# Designing a minibinder for a helical surface of ARPC5L

How do you get a small protein to settle on a surface where oily and charged side chains lie close together? Covering the oily ones is favorable, but any polar group that loses its water in the process needs a new partner. That is the problem posed by a largely helical site on our target, actin-related protein 2/3 complex subunit 5-like protein, or ARPC5L.

Here is the target: MARNTLSSRFRRVDIDEFDENKFVDEQEEAAAAAAEPGPDPSEVDGLLRQGDMLRAFHAALRNSPVNTKNQAVKERAQGVVLKVLTNFKSSEIEQAVQSLDRNGVDLLMKYIYKGFEKPTENSSAVLLQWHEKALAVGGLGSIIRVLTARKTV

And here is the starting binder: RRRRRLREEDEDEDDEDEEDDEDDEDASDKARDLKKLIKLAKRLIGTFEELIDTGDLTDDEKEALRTIIKNLKKIKEFYKEKLKRLRRQ

This is the structural model for those sequences.
Amino acid sequence: MARNTLSSRFRRVDIDEFDENKFVDEQEEAAAAAAEPGPDPSEVDGLLRQGDMLRAFHAALRNSPVNTKNQAVKERAQGVVLKVLTNFKSSEIEQAVQSLDRNGVDLLMKYIYKGFEKPTENSSAVLLQWHEKALAVGGLGSIIRVLTARKTV
Amino acid sequence: RRRRRLREEDEDEDDEDEEDDEDDEDASDKARDLKKLIKLAKRLIGTFEELIDTGDLTDDEKEALRTIIKNLKKIKEFYKEKLKRLRRQ
């Protein structure tokens, strides 16, 4: 009965994704951020506090770091996007997805699939729900485009 | 591209409508949410397995899907285990 360690492995993977040396990497992150900064967390947080979920959603997707190789910048962008996705009520997801153009849907799918590569207990529920709505708009083609894309988040 | 409902979706939806378990509302809501998440994971796994079997995918694309399928299966089993624990309480 106490032999199930899957929950512990999910938690450990989640914790291991947050590098304790985050501050040591700030100089490299700053250089990559100058080239491609990712979404502004303060702007997104402000919009979430105002209850403006749709603007926060678009702000989180703006400036996505698809050309940089700096994984710290990409992981920070992933965190900002996931925070926004988590703040939506399930009934609001479809409208948000429908507000995106095709590049936006493809970008959203990139973040969703990255989340599926390193799932956490809380993020999995959010990602499954968003994936359902994004797939309804983007179709199976959106899956293929994410898998074959050269520019990743 | 078929518009038919998946078999597991139909099973889960019909079985739950006939039980009156409003007395345990918080646990019932959690169970309902877990069942929905399990259903979504099953459906996504099936879509990816179908793409691997019938799509014109490269070996690298198939490997990427297999990695995601592996993670979705772990997520599904995690939620199934949580559902079992909830029902034993």

The structures we discuss are computed, so every effect on binding is a prediction rather than a measurement. In each round, a script makes one or two replacements in the best design so far, which we call the template. Replacements are always in the binder, which begins with no reliable placement on the target.

## The end of helix 3 and a position in helix 2

Round 1 pairs K82H with R85W, and the predicted interaction between the target and this variant is essentially unaffected. Both positions lie late in helix 3, where two long, positive side chains give way to rings. Neither version of the binder has a dependable pose, so we have no contacts to compare. The starting design remains the template.

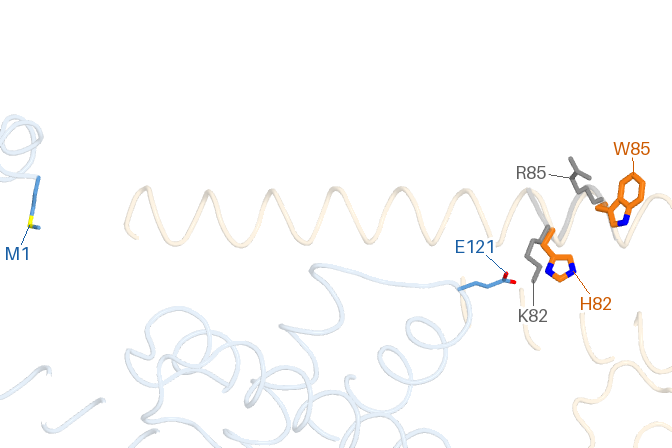
K82H and R85W with target M1 and E121, showing old side chains in gray, new ones in orange and target residues in blue. Only one of the repeated predictions is pictured each time, with dashes for its possible hydrogen bonds; the text goes by what most predictions agree on, which may be fewer bonds.

If the binder takes on A41L and R88F, as it does in round 2, its engagement with the target will likely be impaired. These add hydrophobic surface to helix 2 and helix 3, respectively. The placement stays uncertain, so contacts cannot explain the decline, and we keep neither.

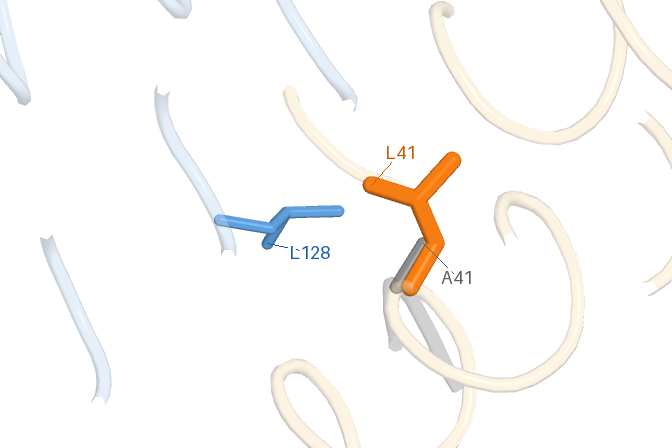
A41L beside target L128, with the old binder laid onto the new pose.

Round 3 tries R88K, and binding to the target holds about steady, per the model. One positive side chain replaces another at the end of helix 3, and the binder still has no settled position. The template stays as it is.

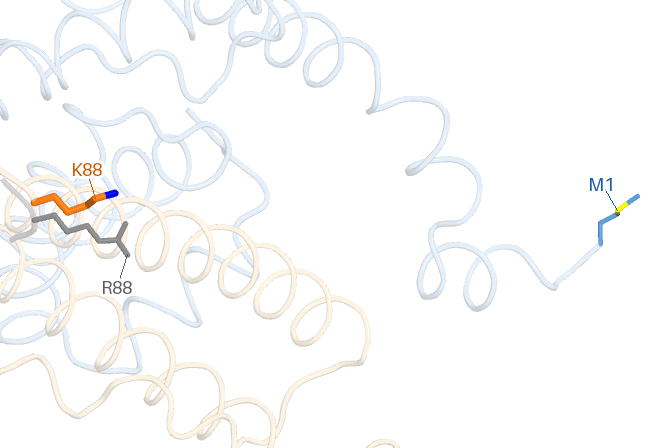
R88K shown with target M1.

In round 4, the predicted consequence of K82G is strengthened binding. The binder now adopts a credible pose, although G82 itself, in helix 3, makes no lasting contact with the target. The effect is presumably indirect. Glycine may loosen the end of the helix or remove obstructing bulk, which the histidine of round 1 would be less able to do. K82G joins the template.

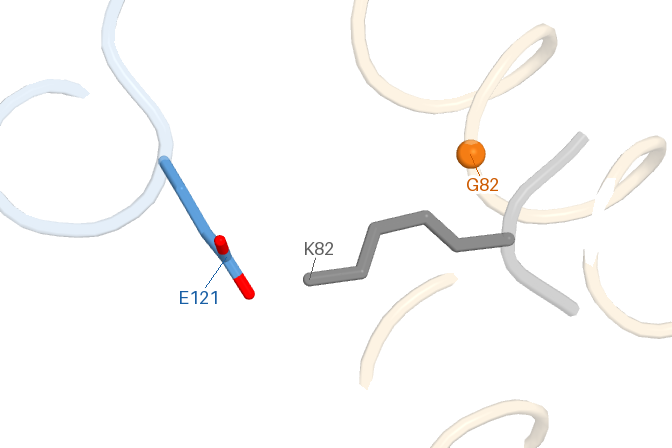
K82G shown with target E121.

## The binding face of helix 3

Round 5 brings L65A, and the modeled interaction with the target suffers badly. In the template, L65 on helix 3 rests against target I144 and L147. With alanine there, the whole binder loses its defined placement. A methyl group is probably too short to reach that hydrophobic patch and shield it from water. We keep the leucine.

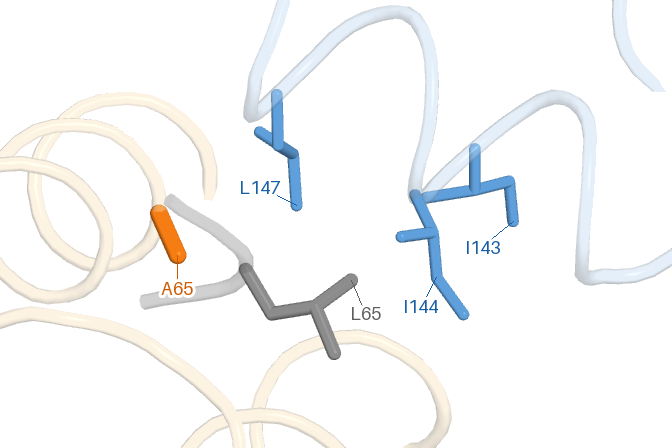
L65A with target I143, I144 and L147.

If the binder takes on A64Y and I75V, the helix 3 pair in round 6, its engagement will likely be greatly enhanced. Where A64 simply touches target L147, Y64 keeps that contact, lies against target E117, and forms hydrogen bonds with E117 and the backbone of target Y113. Tyrosine seems suited to such a mixed surface, offering a ring for packing and a hydroxyl for polar partners. Meanwhile, I75 contacts target F116, P119 and S124, and the smaller V75 retains only S124.

The pose also moves. Binder L51 trades target L140 for I143, and binder I68 trades target Y113 for F116. Binder L57 reaches target L147, while binder E61 leaves target I144. It is tempting to credit the tyrosine, but neither replacement is tested alone. Both enter the template, alongside K82G.

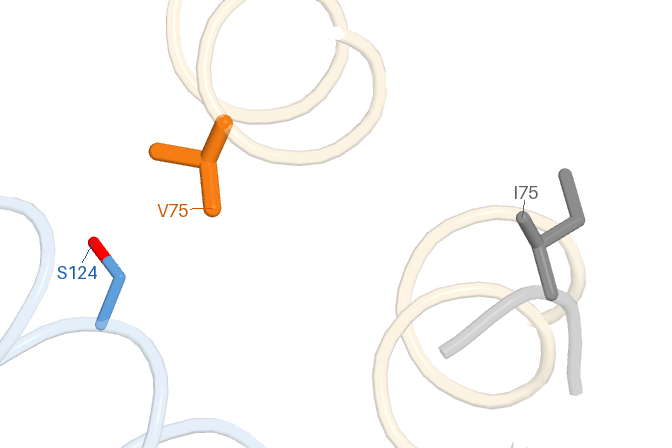
I75V beside target S124, with the old binder laid onto the new pose.

Round 7 tries K36H with V75L, and binding drops sharply, per the model. Position 36, in helix 2, only grazes target E132 with either side chain, and position 75 stays against target S124. The losses appear elsewhere: binder A41 leaves target L128, and binder Y79 loses both its hydrogen bond to the backbone of target E121 and its packing against target A125. The larger leucine may wedge the surfaces apart, though we cannot exclude a role for the histidine. Neither is kept.

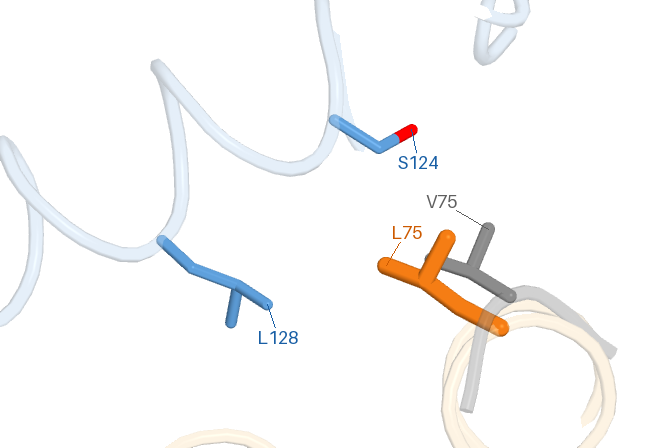
V75L with target S124 and L128.

In round 8, the expected consequence of N71D is much weaker binding. From helix 3, N71 makes hydrogen bonds to the backbone of target F116 and E117 and sits against target P119. The aspartate variant has no trustworthy pose. The two side chains are nearly the same shape, but asparagine can donate hydrogen bonds to backbone carbonyls and charged aspartate cannot. That difference, perhaps with repulsion from target E117, is the likely explanation. N71 stays.

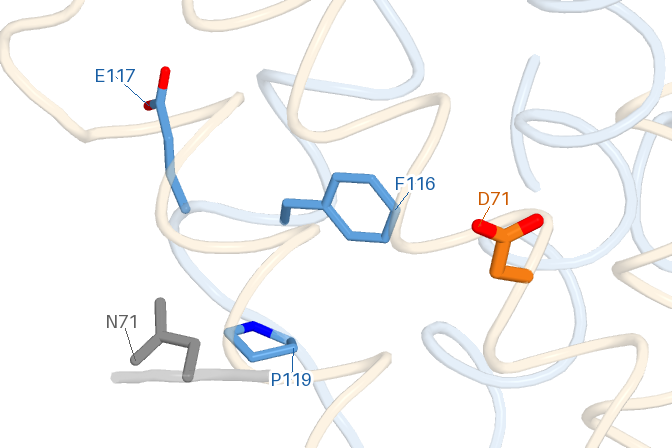
N71D with target F116, E117 and P119, the variant laid onto the earlier design's pose.

Round 9 introduces D60R, and the computed interaction suffers severely. Neither side chain at this early helix 3 position has a persistent target contact. Yet the binder shifts, its A41 parting from target L128 and its F48 and L51 from target I143. Negative residues often stabilize the beginning of a helix, so reversing the charge might disturb the binder's own geometry, but the contacts do not establish a cause. We retain D60.

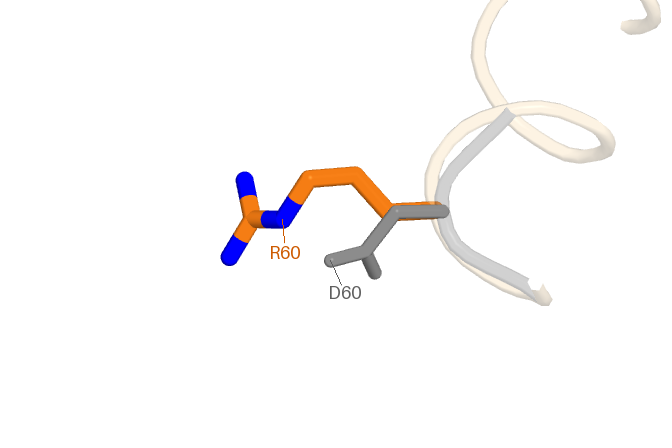
D60R, with no target residue close enough to be drawn.

If the binder takes on Y79F in round 10, its engagement will likely be impaired. Y79, on helix 3, lies against target A125 and hydrogen-bonds to the backbone of target E121 and A125. Phenylalanine keeps the packing and adds target L128, but it has no hydroxyl to make those bonds. The extra hydrophobic contact apparently fails to repay their loss, and the tyrosine stays.

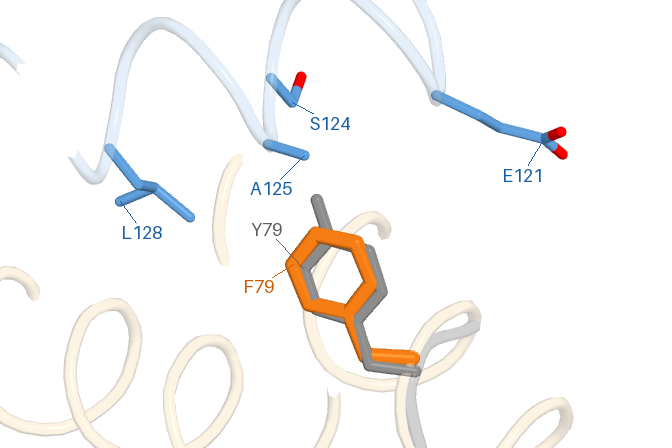
Y79F with target E121, S124, A125 and L128.

## The connecting loop and its flanking helices

Round 11 tries K36Q with L57A, and predicted binding falls steeply. In the template, K36 in helix 2 just brushes target E132, while L57, in the loop between helices 2 and 3, leans on target L147. The variant can no longer be placed reliably. Losing the leucine's hydrophobic cover is the more obvious suspect, but both replacements come together, and position 36 is also changed in the round 7 setback. We discard the pair.

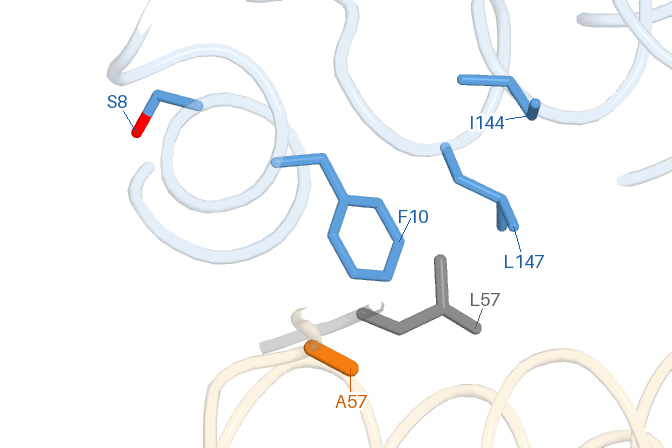
L57A with target S8, F10, I144 and L147.

In round 12, the modeled consequence of F48H with D60R is greatly weakened binding. F48, in helix 2, contacts target Y113 and I143. Histidine stays against Y113 and adds a hydrogen bond to it, but gives up I143. Binder I68 also picks up target Y113, while R60 again finds no stable partner. A smaller, more polar ring may suit this patch less well, but D60R is very costly on its own, so we cannot assign blame to the histidine. The template is unchanged.

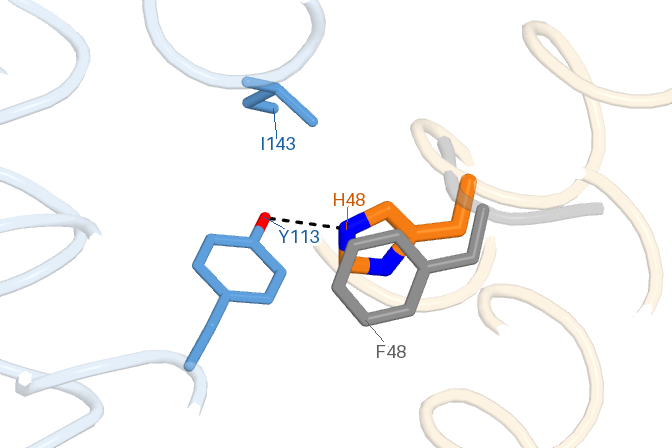
F48H with target Y113 and I143.

Round 13 combines D60R with L72M, and the predicted interaction suffers heavily. L72, in helix 3, touches target F116, and the longer, more flexible methionine reaches target L128 as well. Binder A41 loses its own contact with L128, binder I68 gains target Y113, and position 60 still has no steady hold on the target. D60R could account for the decline, which leaves the methionine's effect unresolved. Neither goes forward.

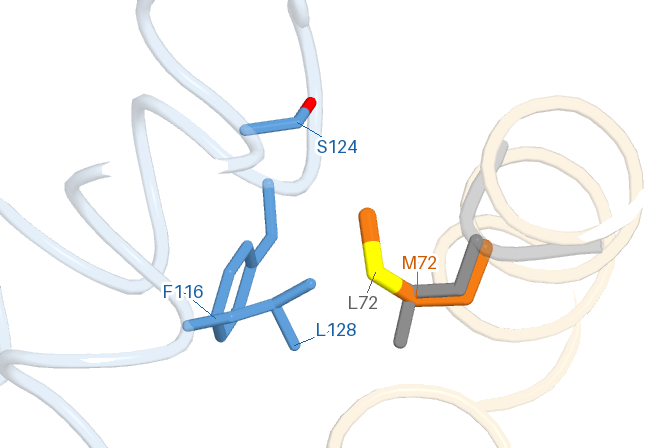
L72M with target F116, S124 and L128.

## From the periphery to the face of helix 2

If the binder takes on D17Q in round 14, its engagement will likely be more or less preserved. This position lies in the acidic loop before helix 2, and neither side chain engages the target consistently. Removing one charge among so many probably matters little. With no clear gain, we keep D17.

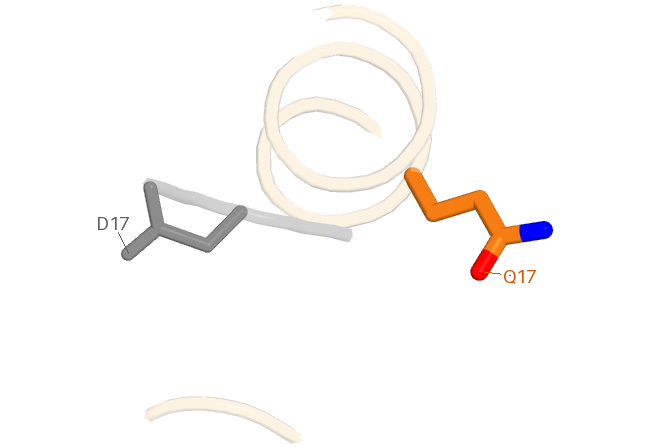
D17Q, with the old binder laid onto the new pose and no target residue near enough to draw.

Round 15 tries D21E with F78M, and binding holds roughly steady, per the model. Position 21, in the same loop, keeps its charge and still lacks a regular target partner. On helix 3, methionine rests against target E121 as phenylalanine does, which suggests that this contact does not need an aromatic ring. The template stands.

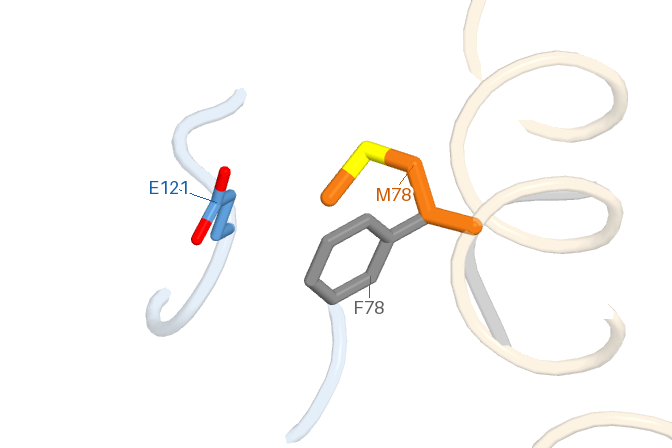
F78M beside target E121.

In round 16, the predicted consequence of L44I is a large loss of binding. L44, in helix 2, fits against target F116 and H131. Isoleucine keeps H131 but exchanges F116 for target L128, and binder Y79 stops packing against target A125. These two side chains have the same atoms, but isoleucine branches closer to the backbone, so shape seems to matter here as well as hydrophobicity. We keep L44.

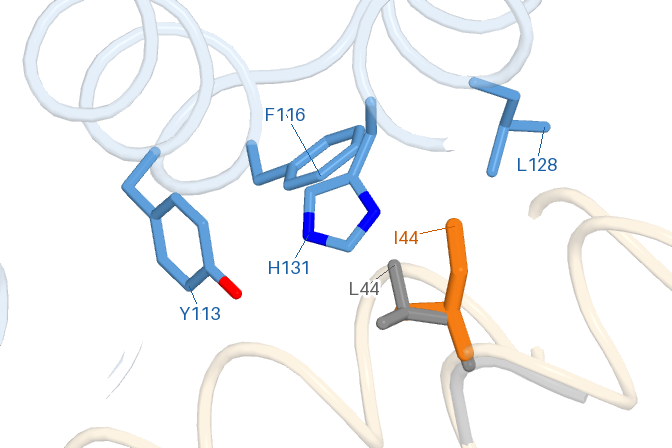
L44I with target Y113, F116, L128 and H131.

## The interface as a whole

The best design is the template from round 6, carrying A64Y, I75V and K82G. It has a well-defined modeled interface and is predicted to bind far better than the start.

Here is its sequence: RRRRRLREEDEDEDDEDEEDDEDDEDASDKARDLKKLIKLAKRLIGTFEELIDTGDLTDDEKEYLRTIIKNLKKVKEFYKEGLKRLRRQ

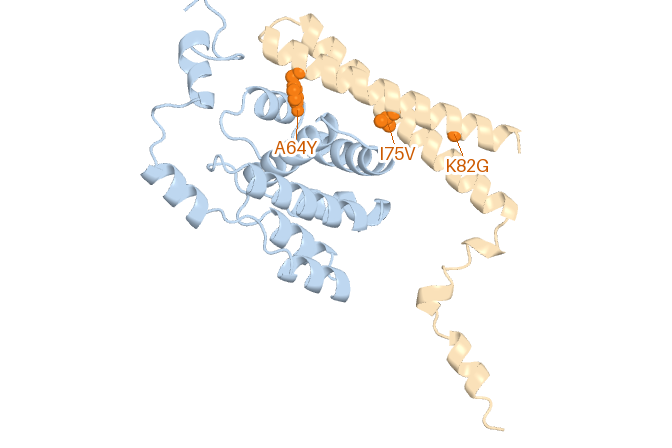
The whole final complex, with the target pale blue, the binder pale orange and the side chains that differ from the start as orange spheres.

So what does this target want? The predictions favor a closely fitted hydrophobic face. Binder L44, I68 and L72 gather around target F116, binder F48 and L51 cover target I143, and binder L57, Y64 and L65 meet target L147. The evidence for leucine is most direct at positions 44 and 65. Further along the site, binder L37 touches target A125, binder L40 and A41 cover target L128, and binder R43 forms a salt bridge with target E132, though none of these is tested alone.

The predictions also favor side chains that hydrogen-bond to the target's backbone: asparagine at binder position 71 and tyrosine at 79. Tyrosine at 64 and a compact valine at 75 are favored as a pair. Glycine at 82 and aspartate at 60 are preferred despite making no lasting contact, while positions 17, 21 and 78 appear to tolerate the replacements tried.

Finally, the predictions argue against shortening binder L65, moving the branch of L44, making position 71 acidic, removing the hydroxyl of Y79 or reversing the charge at 60. They favor hydrophobic side chains of fitting length and shape, with hydrogen-bond donors kept where the target's backbone is within reach.